Sequence changes in a minibinder against a DUF3368 domain-containing protein

The target is a bacterial DUF3368 domain-containing protein; the sequence shown may be one domain of it. The binder is a minibinder of 82 residues.

Target sequence: MIVVSDTSPINYLVLIELQDLLPELFQRVLISDAVHRELQSTRAPDPIRRFLAEAPNWLEVRPSPEIDPALPHLDSGEGEAISLALSIGADWVLLDERKGRQAARERGLRVSGTLGVIRLAADQKLITLTDALDRLEKTNFRVSPRLLNRLRGGASED

Starting binder sequence: QSKRLRKRLRKFLKAARELGVAESEARFHFDMFYYGALYDDDPDDDDDPDDDDDPDDDDAILRRFEAQLREYLEYLRRRARQ

Modelled complex:
């Protein structure tokens, strides 16, 4: 499985100390130059800085692709993630914002995000779902309580 | 997980296996499609936020999810014919 990620999924998985799920679930994990620059912000929290200083070999940084001019107005990280995924034929793209997710689906990409990675890892028993979601709630990650309850309910039913 | 979801999983795993897809890969895609459909069901530009939540929102989620599963199986069938 080859995945291209936007900034948000990398950011939140690192903040909750679960970034190593990515190489566990996916064979290759790619980000664009724009995403890499966003993660390198001088205002980045210490966990993000330490993650990048480790320079993990499983995180592949690729040159900025040509952006499909038919894409709606998206931030550069989302636009590059979609365009990179299309150019390399990635199996999945990770996006957390509705507008970017819709644009990716309209281009035939298979789309997931931070919550999808967490839920899948829990189904594979790599993590405890409630612990991961509790950590995520301590960040500024935006998700409706309704969606969180559905995710928690699905895990506990089995 | 509801009984409906388990039935869909069994049917999907059977179809994917007949197309030569490993069960772990098929399960991976099934789960990712389902959680993507939940995520995409947040109100788009809901023009009436005061509406009571309709319990039938779950049916819309399931329809989107099932459409994605069908598209993926069609993709696998096309690939298998080559």
């Amino acid at each position: 499985m080859i995945v291209v990620s936007d900034t948000s999924p990398i950011n939140y998985l690192v903040l909750i100390e679960l970034q190593d799920l990515l190489p566990e679930l996916f064979q290759r994990v790619l980000i664009s130059d724009a995403v890499h620059r966003e993660l390198q912000s001088t205002r980045a929290p210490d966990p993000i800085r330490r993650f990048l200083a480790e320079a993990p070999n499983w995180l592949e940084v690729r040159p900025s692709p040509e952006i499909d001019p038919a894409l709606p107005h998206l931030d550069s990280g989302e636009g590059e993630a979609i365009s990179l995924a299309l150019s390399i034929g990635a199996d999945w793209v990770l996006l957390d914002e509705r507008k970017g997710r819709q644009a990716a689906r309209e281009r035939g990409l298979r789309v997931s995000g931070t919550l999808g990675v967490i839920r899948l890892a829990a189904d594979q028993k790599l993590i405890t779902l409630t612990d991961a979601l509790d950590r995520l709630e301590k960040t500024n990650f935006r998700v409706s309580p309704r969606l969180l309850n559905r995710l928690r309910g699905g895990a506990s039913e089995d | 997980q509801s009984k409906r979801l388990r039935k869909r999983l069994r049917k999907f795993l059977k179809a994917a296996r007949e197309l030569g897809v490993a069960e772990s890969e098929a399960r991976f895609h099934f789960d990712m499609f389902y959680y993507g459909a939940l995520y995409d069901d947040d109100p788009d530009d809901d023009d009436d936020p005061d509406d009571d939540d309709d319990p039938d929102d779950d049916d819309a989620i399931l329809r989107r999810f099932e459409a994605q599963l069908r598209e993926y199986l069609e993709y696998l069938r096309r690939r298998a014919r080559q």

All structures and binding outcomes described here are computed from models, and none has been tested by experiment.

With Gly36Ser introduced, the binder is now predicted to bind the target far more readily. Position 36 lies in the binder's second helix, and glycine makes no steady contact with the target there. The serine side chain hydrogen-bonds to target Arg101 and Arg105 and to the backbone of target Val111, while binder Tyr39 gains packing against target Asp96. The likely reason is that serine brings a small polar group to a polar spot where glycine has no side chain to offer. Gly36Ser is carried forward into the parent.

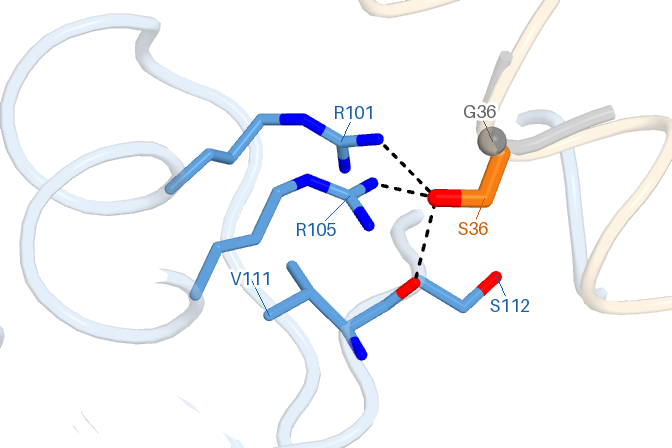
Close-up of Gly36Ser, with the old side chain in gray, the new one in orange and target residues Arg101, Arg105, Val111 and Ser112 in blue. Dashes in these pictures mark polar contacts in a single prediction; the text counts only contacts that most of the models share.

When Phe28Tyr is introduced into the parent, binding to the target is predicted to be greatly weakened. Phe28, also in the second helix, packs against target Met1, Leu25, Phe26 and Leu120, a largely hydrophobic surface. The variant has no reliable modeled placement on the target, so no new contacts can be compared. Tyrosine keeps the aromatic ring but adds a hydroxyl, and that polar group probably suits these greasy neighbors poorly. The parent is unchanged.

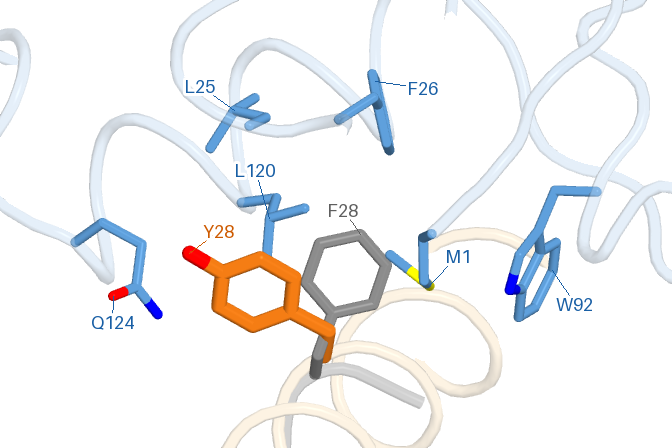
Close-up of Phe28Tyr with target residues Met1, Leu25, Phe26, Trp92, Leu120 and Gln124.

The variant with Met32Val is predicted to underperform the parent by a wide margin. Met32 sits one helical turn after Phe28 and packs against target Trp92, Ser112 and Leu120. Again the model gives no trustworthy position for the altered binder, so the loss cannot be traced contact by contact. Valine is also hydrophobic but shorter, and may not fill the space that methionine occupies. The mutation is not kept.

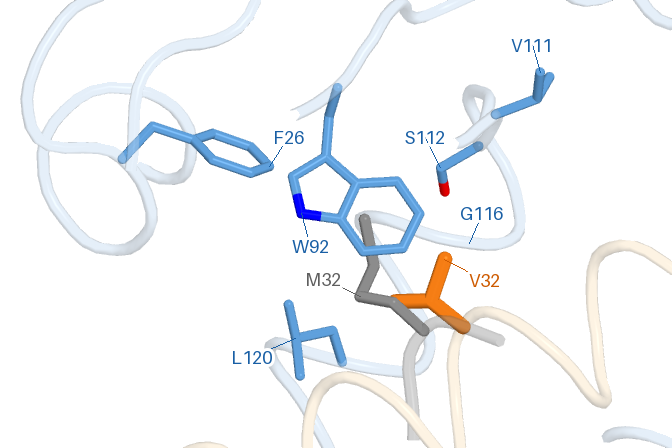
Close-up of Met32Val with target residues Phe26, Trp92, Val111, Ser112, Gly116 and Leu120.

Affinity of the binder for the target following His29Met, with the parent as reference, is predicted to decrease. In the parent, His29 packs against target Met1 and Trp92 and hydrogen-bonds to Trp92. Methionine keeps both packing contacts but loses the hydrogen bond, which its side chain is poorly suited to replace; this may explain the result. Binder Met32 also loses contact with target Ser112. New contacts from binder Asp31 to target Leu120, Asp40 to Arg105 and Asp41 to Arg146 do not make up the difference. The parent keeps His29.

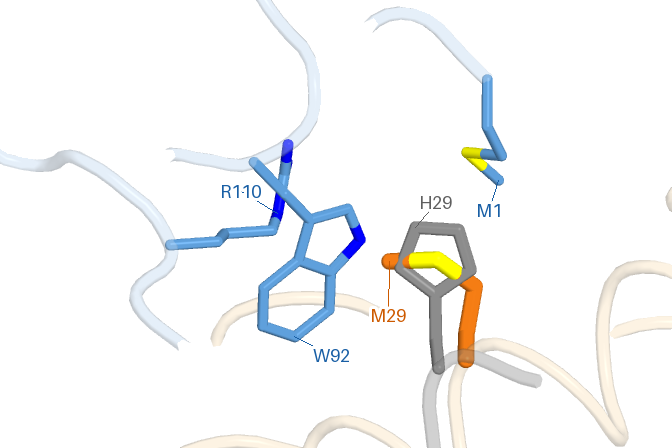
Close-up of His29Met with target residues Met1, Trp92 and Arg110.

With Asp52Phe introduced, the binder is now predicted to bind the target about as before. Position 52 is in the acidic loop between the binder's second and third helices. Neither aspartate nor phenylalanine makes a steady contact with the target there, so a large change of side chain has little to act on. The parent is retained.

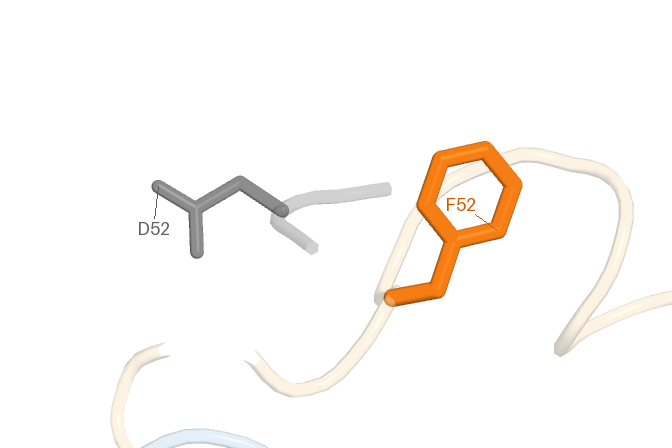
Close-up of Asp52Phe, with the old binder laid onto the new pose; no target residue is close enough to be drawn.

When Leu38Ile/Asp47Ala is introduced into the parent, binding to the target is predicted to be improved. Leu38, in the second helix, has only marginal contact with target Leu147, Arg150 and Leu151; isoleucine packs more definitely against Arg150. Asp47, in the loop, is only marginally in contact with target Arg146, and alanine makes no steady contact. Meanwhile binder Asp41 gains a salt bridge with Arg146. The two mutations are made together, so the gain cannot be assigned to either. Both enter the parent.

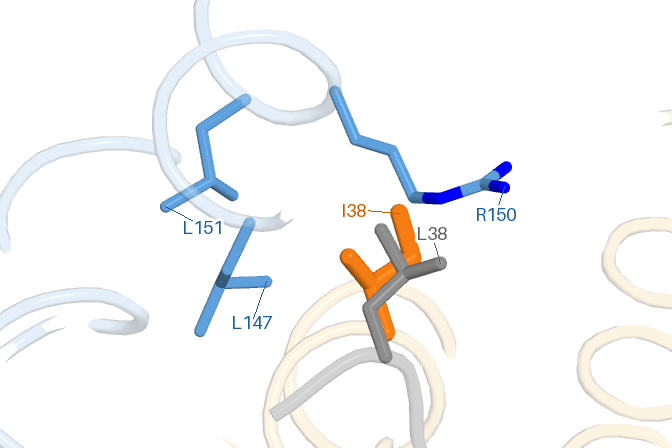
Close-up of Leu38Ile with target residues Leu147, Arg150 and Leu151.

The variant with Asp51Tyr/Tyr75Asp is predicted to underperform the parent. In the loop, Asp51 has a slight contact with target Arg146, and tyrosine has no steady one. In the third helix, Tyr75 lies at the edge of target Arg110, and aspartate forms a salt bridge with it. Yet binder Arg79 now sits near Arg110, placing like charges close together, and His29 loses its hydrogen bond to target Trp92. These two changes may outweigh the new salt bridge, though the pair does not show which mutation is responsible. Neither is kept.

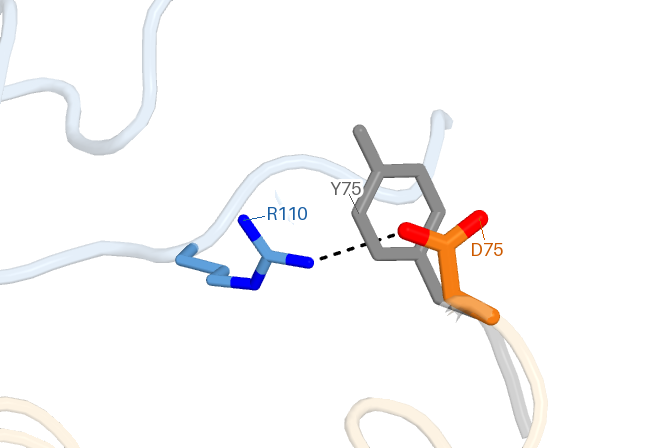
Close-up of Tyr75Asp with target residue Arg110.

Affinity of the binder for the target following Pro43Gln, with the parent as reference, is predicted to increase. Position 43 is near the end of the second helix, where proline makes only weak contact with target Ser144 and Leu147. The glutamine side chain hydrogen-bonds to the backbone of target Asp96 and packs against target Arg98. A longer, polar side chain probably gives this position contacts that proline cannot make. Pro43Gln joins the parent.

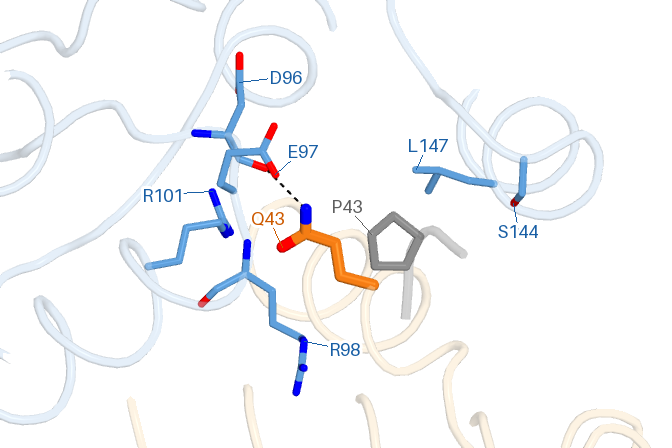
Close-up of Pro43Gln with target residues Asp96, Glu97, Arg98, Arg101, Ser144 and Leu147.

With Gln68Glu introduced, the binder is now predicted to bind the target about as before. Gln68, in the third helix, hydrogen-bonds to target Arg105; glutamate forms a salt bridge with the same arginine. One polar interaction replaces another, and the added charge brings no clear benefit in the model. The parent keeps glutamine.

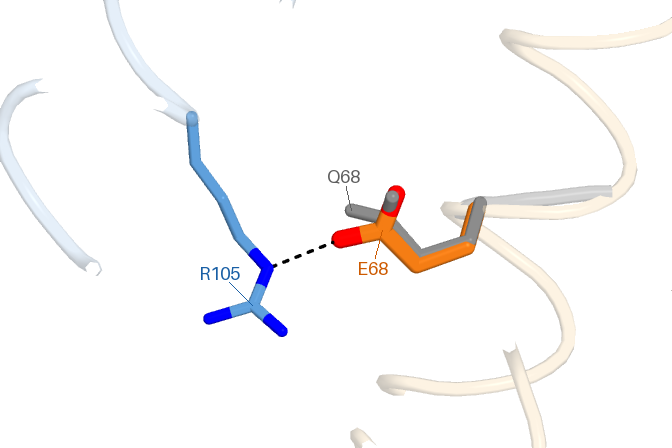
Close-up of Gln68Glu with target residue Arg105.

When Asp46Glu is introduced into the parent, binding to the target is predicted to be left essentially unchanged. Asp46, in the loop, has only a faint contact with target Arg98. Glutamate forms a salt bridge with target Arg142, and binder Asp44 gains one with Arg98. The contacts alone suggest an improvement, so they do not explain the result. The mutation is not carried forward.

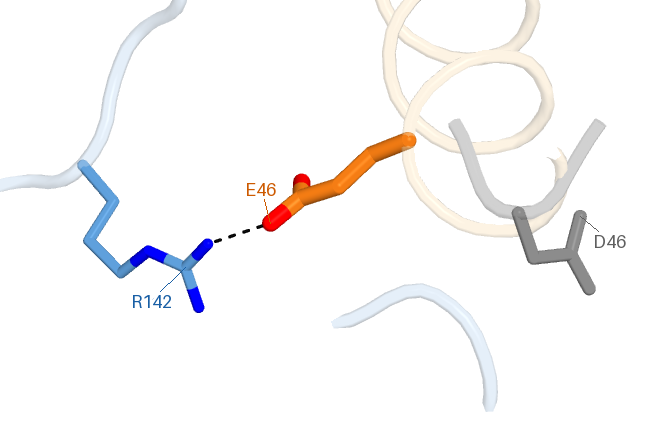
Close-up of Asp46Glu, with the old binder laid onto the new pose, and target residue Arg142.

The variant with Asp57Glu is predicted to roughly match the parent. Asp57, at the start of the third helix, has a salt bridge with target Arg146. The longer glutamate keeps that bridge, packs against Arg146 and adds a salt bridge with target Arg150. Elsewhere, the backbone of binder Ser36 loses its hydrogen bond to target Arg101, which may offset the gain. Aspartate stays in the parent.

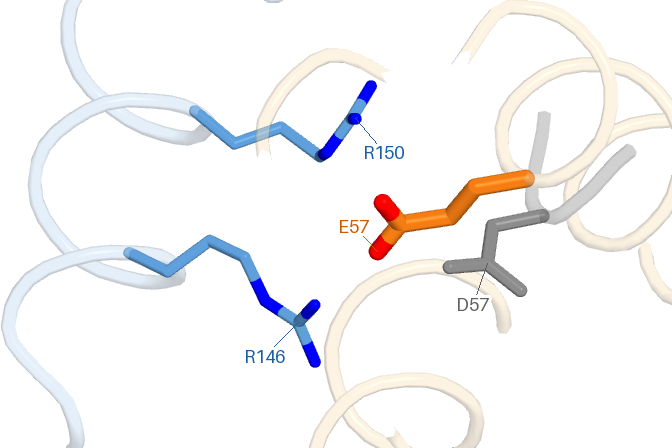
Close-up of Asp57Glu with target residues Arg146 and Arg150.

Affinity of the binder for the target following Ser36Gly, with the parent as reference, is predicted to decrease. In the parent, the Ser36 side chain hydrogen-bonds to target Arg101 and Arg105 and to the backbone of Val111, and its own backbone hydrogen-bonds to Arg101. Glycine leaves only marginal contact with Arg101. A new hydrogen bond from binder Tyr35 to target Arg119 does not compensate. This reversal agrees with Gly36Ser: in both backgrounds, serine is predicted to be the better residue. It remains in the parent.

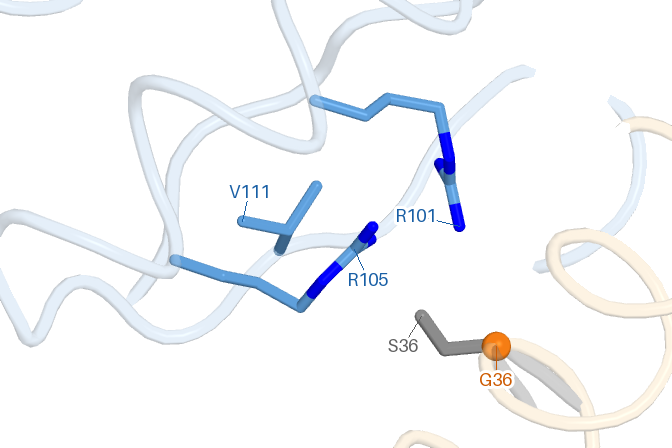
Close-up of Ser36Gly with target residues Arg101, Arg105 and Val111.

With Phe28Asn/Gln68Glu introduced, the binder is now predicted to bind the target less readily. Phe28 packs against target Met1, Leu25, Phe26, Trp92 and Leu120; asparagine retains only Met1 and Leu120 while gaining a hydrogen bond to target Gln124. Glu68 again forms a salt bridge with target Arg105. Because Gln68Glu alone leaves this same parent's prediction about the same, the loss probably comes from Phe28Asn, which swaps broad hydrophobic packing for a smaller, polar side chain. The parent is unchanged.

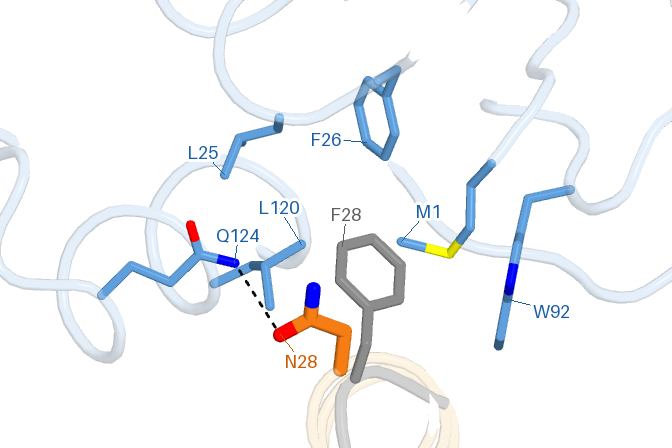
Close-up of Phe28Asn with target residues Met1, Leu25, Phe26, Trp92, Leu120 and Gln124.

When His29Phe/Asp40Asn is introduced into the parent, binding to the target is predicted to be greatly weakened. His29 packs against target Met1 and Trp92 and hydrogen-bonds to Trp92, while Asp40 forms salt bridges with target Arg101 and Arg105. The variant cannot be placed dependably on the target, so its contacts are unknown. Phenylalanine cannot replace histidine's hydrogen bond, and asparagine lacks aspartate's charge; either loss could contribute, but the pair does not separate them. Both original residues stay.

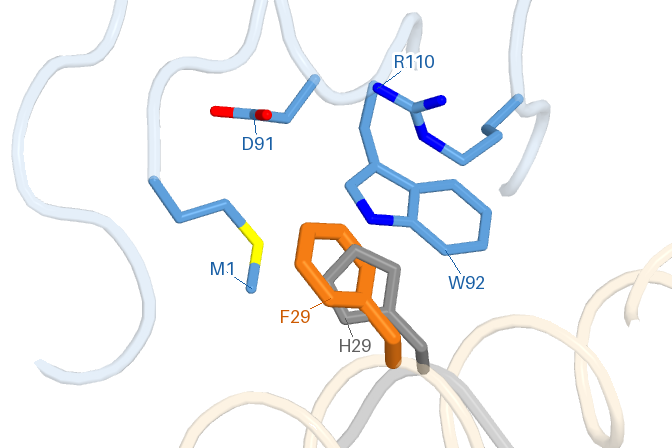
Close-up of His29Phe with target residues Met1, Asp91, Trp92 and Arg110.

The variant with Tyr35Glu/Tyr39His is predicted to underperform the parent. Tyr35 packs against target Arg119 and Asp123 and hydrogen-bonds to Asp123; glutamate turns instead to Arg101, Ser112, Leu115 and Gly116, with a salt bridge to Arg101. His39 keeps the hydrogen bond to the backbone of target Asp96 and gains one to Arg101, but loses packing against Asp96 and Leu115. Ser36 loses its hydrogen bonds to Arg101, so the new polar contacts may come at the expense of existing ones. The effects of the two mutations cannot be separated, and neither is adopted.

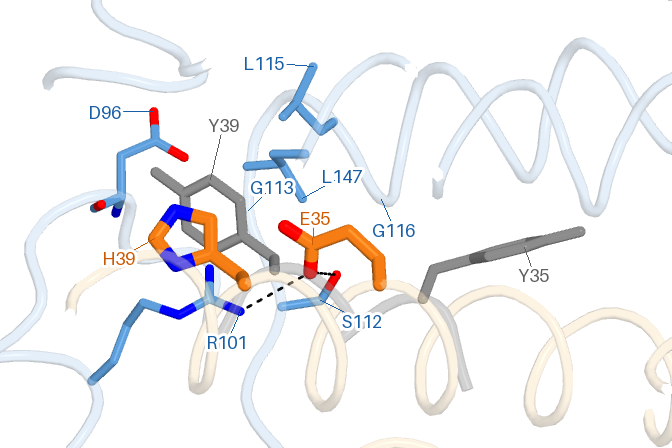
Close-up of Tyr35Glu and Tyr39His with target residues Asp96, Arg101, Ser112, Gly113, Leu115, Gly116 and Leu147.

Affinity of the binder for the target following Phe33Leu/Tyr39Val, with the parent as reference, is predicted to increase. Leu33 still packs against target Trp92 but gives up Arg110. Val39 keeps its packing against target Arg101, Leu115 and Leu147 but loses both the packing against Asp96 and the hydrogen bond to its backbone. The listed contacts therefore shrink and do not explain the gain, nor can it be credited to one mutation. Both are carried forward.

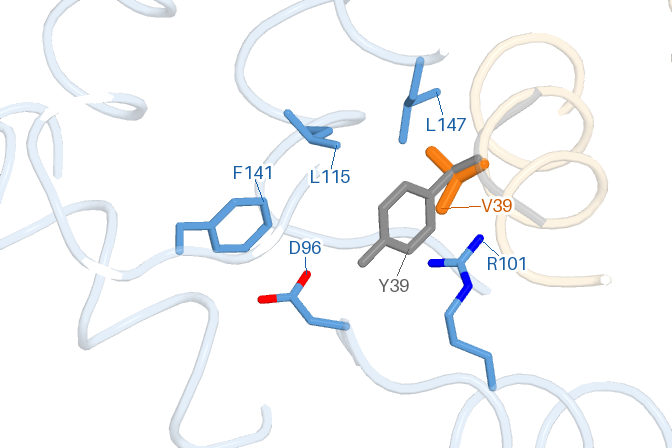
Close-up of Tyr39Val with target residues Asp96, Arg101, Leu115, Phe141 and Leu147.

This last parent is the best design overall, and is predicted to bind far better than the starting binder. It combines Gly36Ser, Leu38Ile, Asp47Ala, Pro43Gln, Phe33Leu and Tyr39Val.

Final binder sequence: QSKRLRKRLRKFLKAARELGVAESEARFHFDMLYYSAIVDDDQDDDADPDDDDDPDDDDAILRRFEAQLREYLEYLRRRARQ

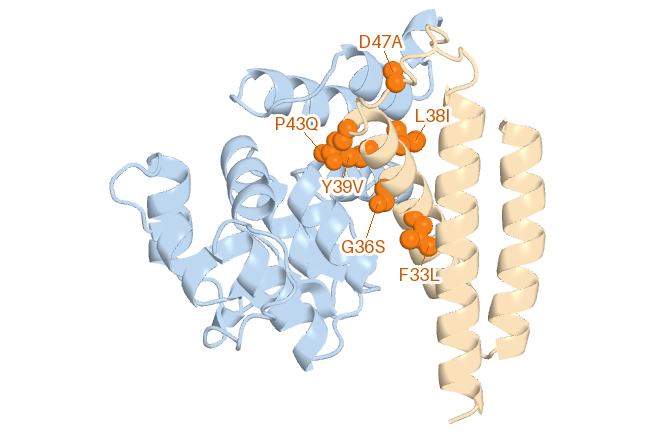
The whole final complex, with the target in pale blue, the binder in pale orange and the side chains that differ from the start as orange spheres.

The predictions favor a binder whose second helix carries most of the interface. Position 28 wants a fully hydrophobic aromatic side chain against target Met1, Leu25, Phe26, Trp92 and Leu120; tyrosine and asparagine both appear unsuitable. Position 32 favors methionine over the shorter valine. Position 29 favors histidine, which combines packing with a hydrogen bond to Trp92. Position 36 wants a small polar side chain: serine is preferred to glycine in both directions. At position 43, glutamine is preferred to proline.

Other lessons are less certain. Leucine at 33 with valine at 39, and isoleucine at 38 with alanine at 47, are favored only as pairs. Tyrosine at 35 is retained, but its replacement was modeled only alongside a change at 39. The target's arginines suit acidic partners such as Asp40, Asp57 and Asp58, yet changing or adding charge at 46, 57 or 68 brings no clear predicted gain. The predictions therefore advise against placing polar groups at position 28, trimming Met32, or counting a new salt bridge as an improvement without checking what is lost elsewhere.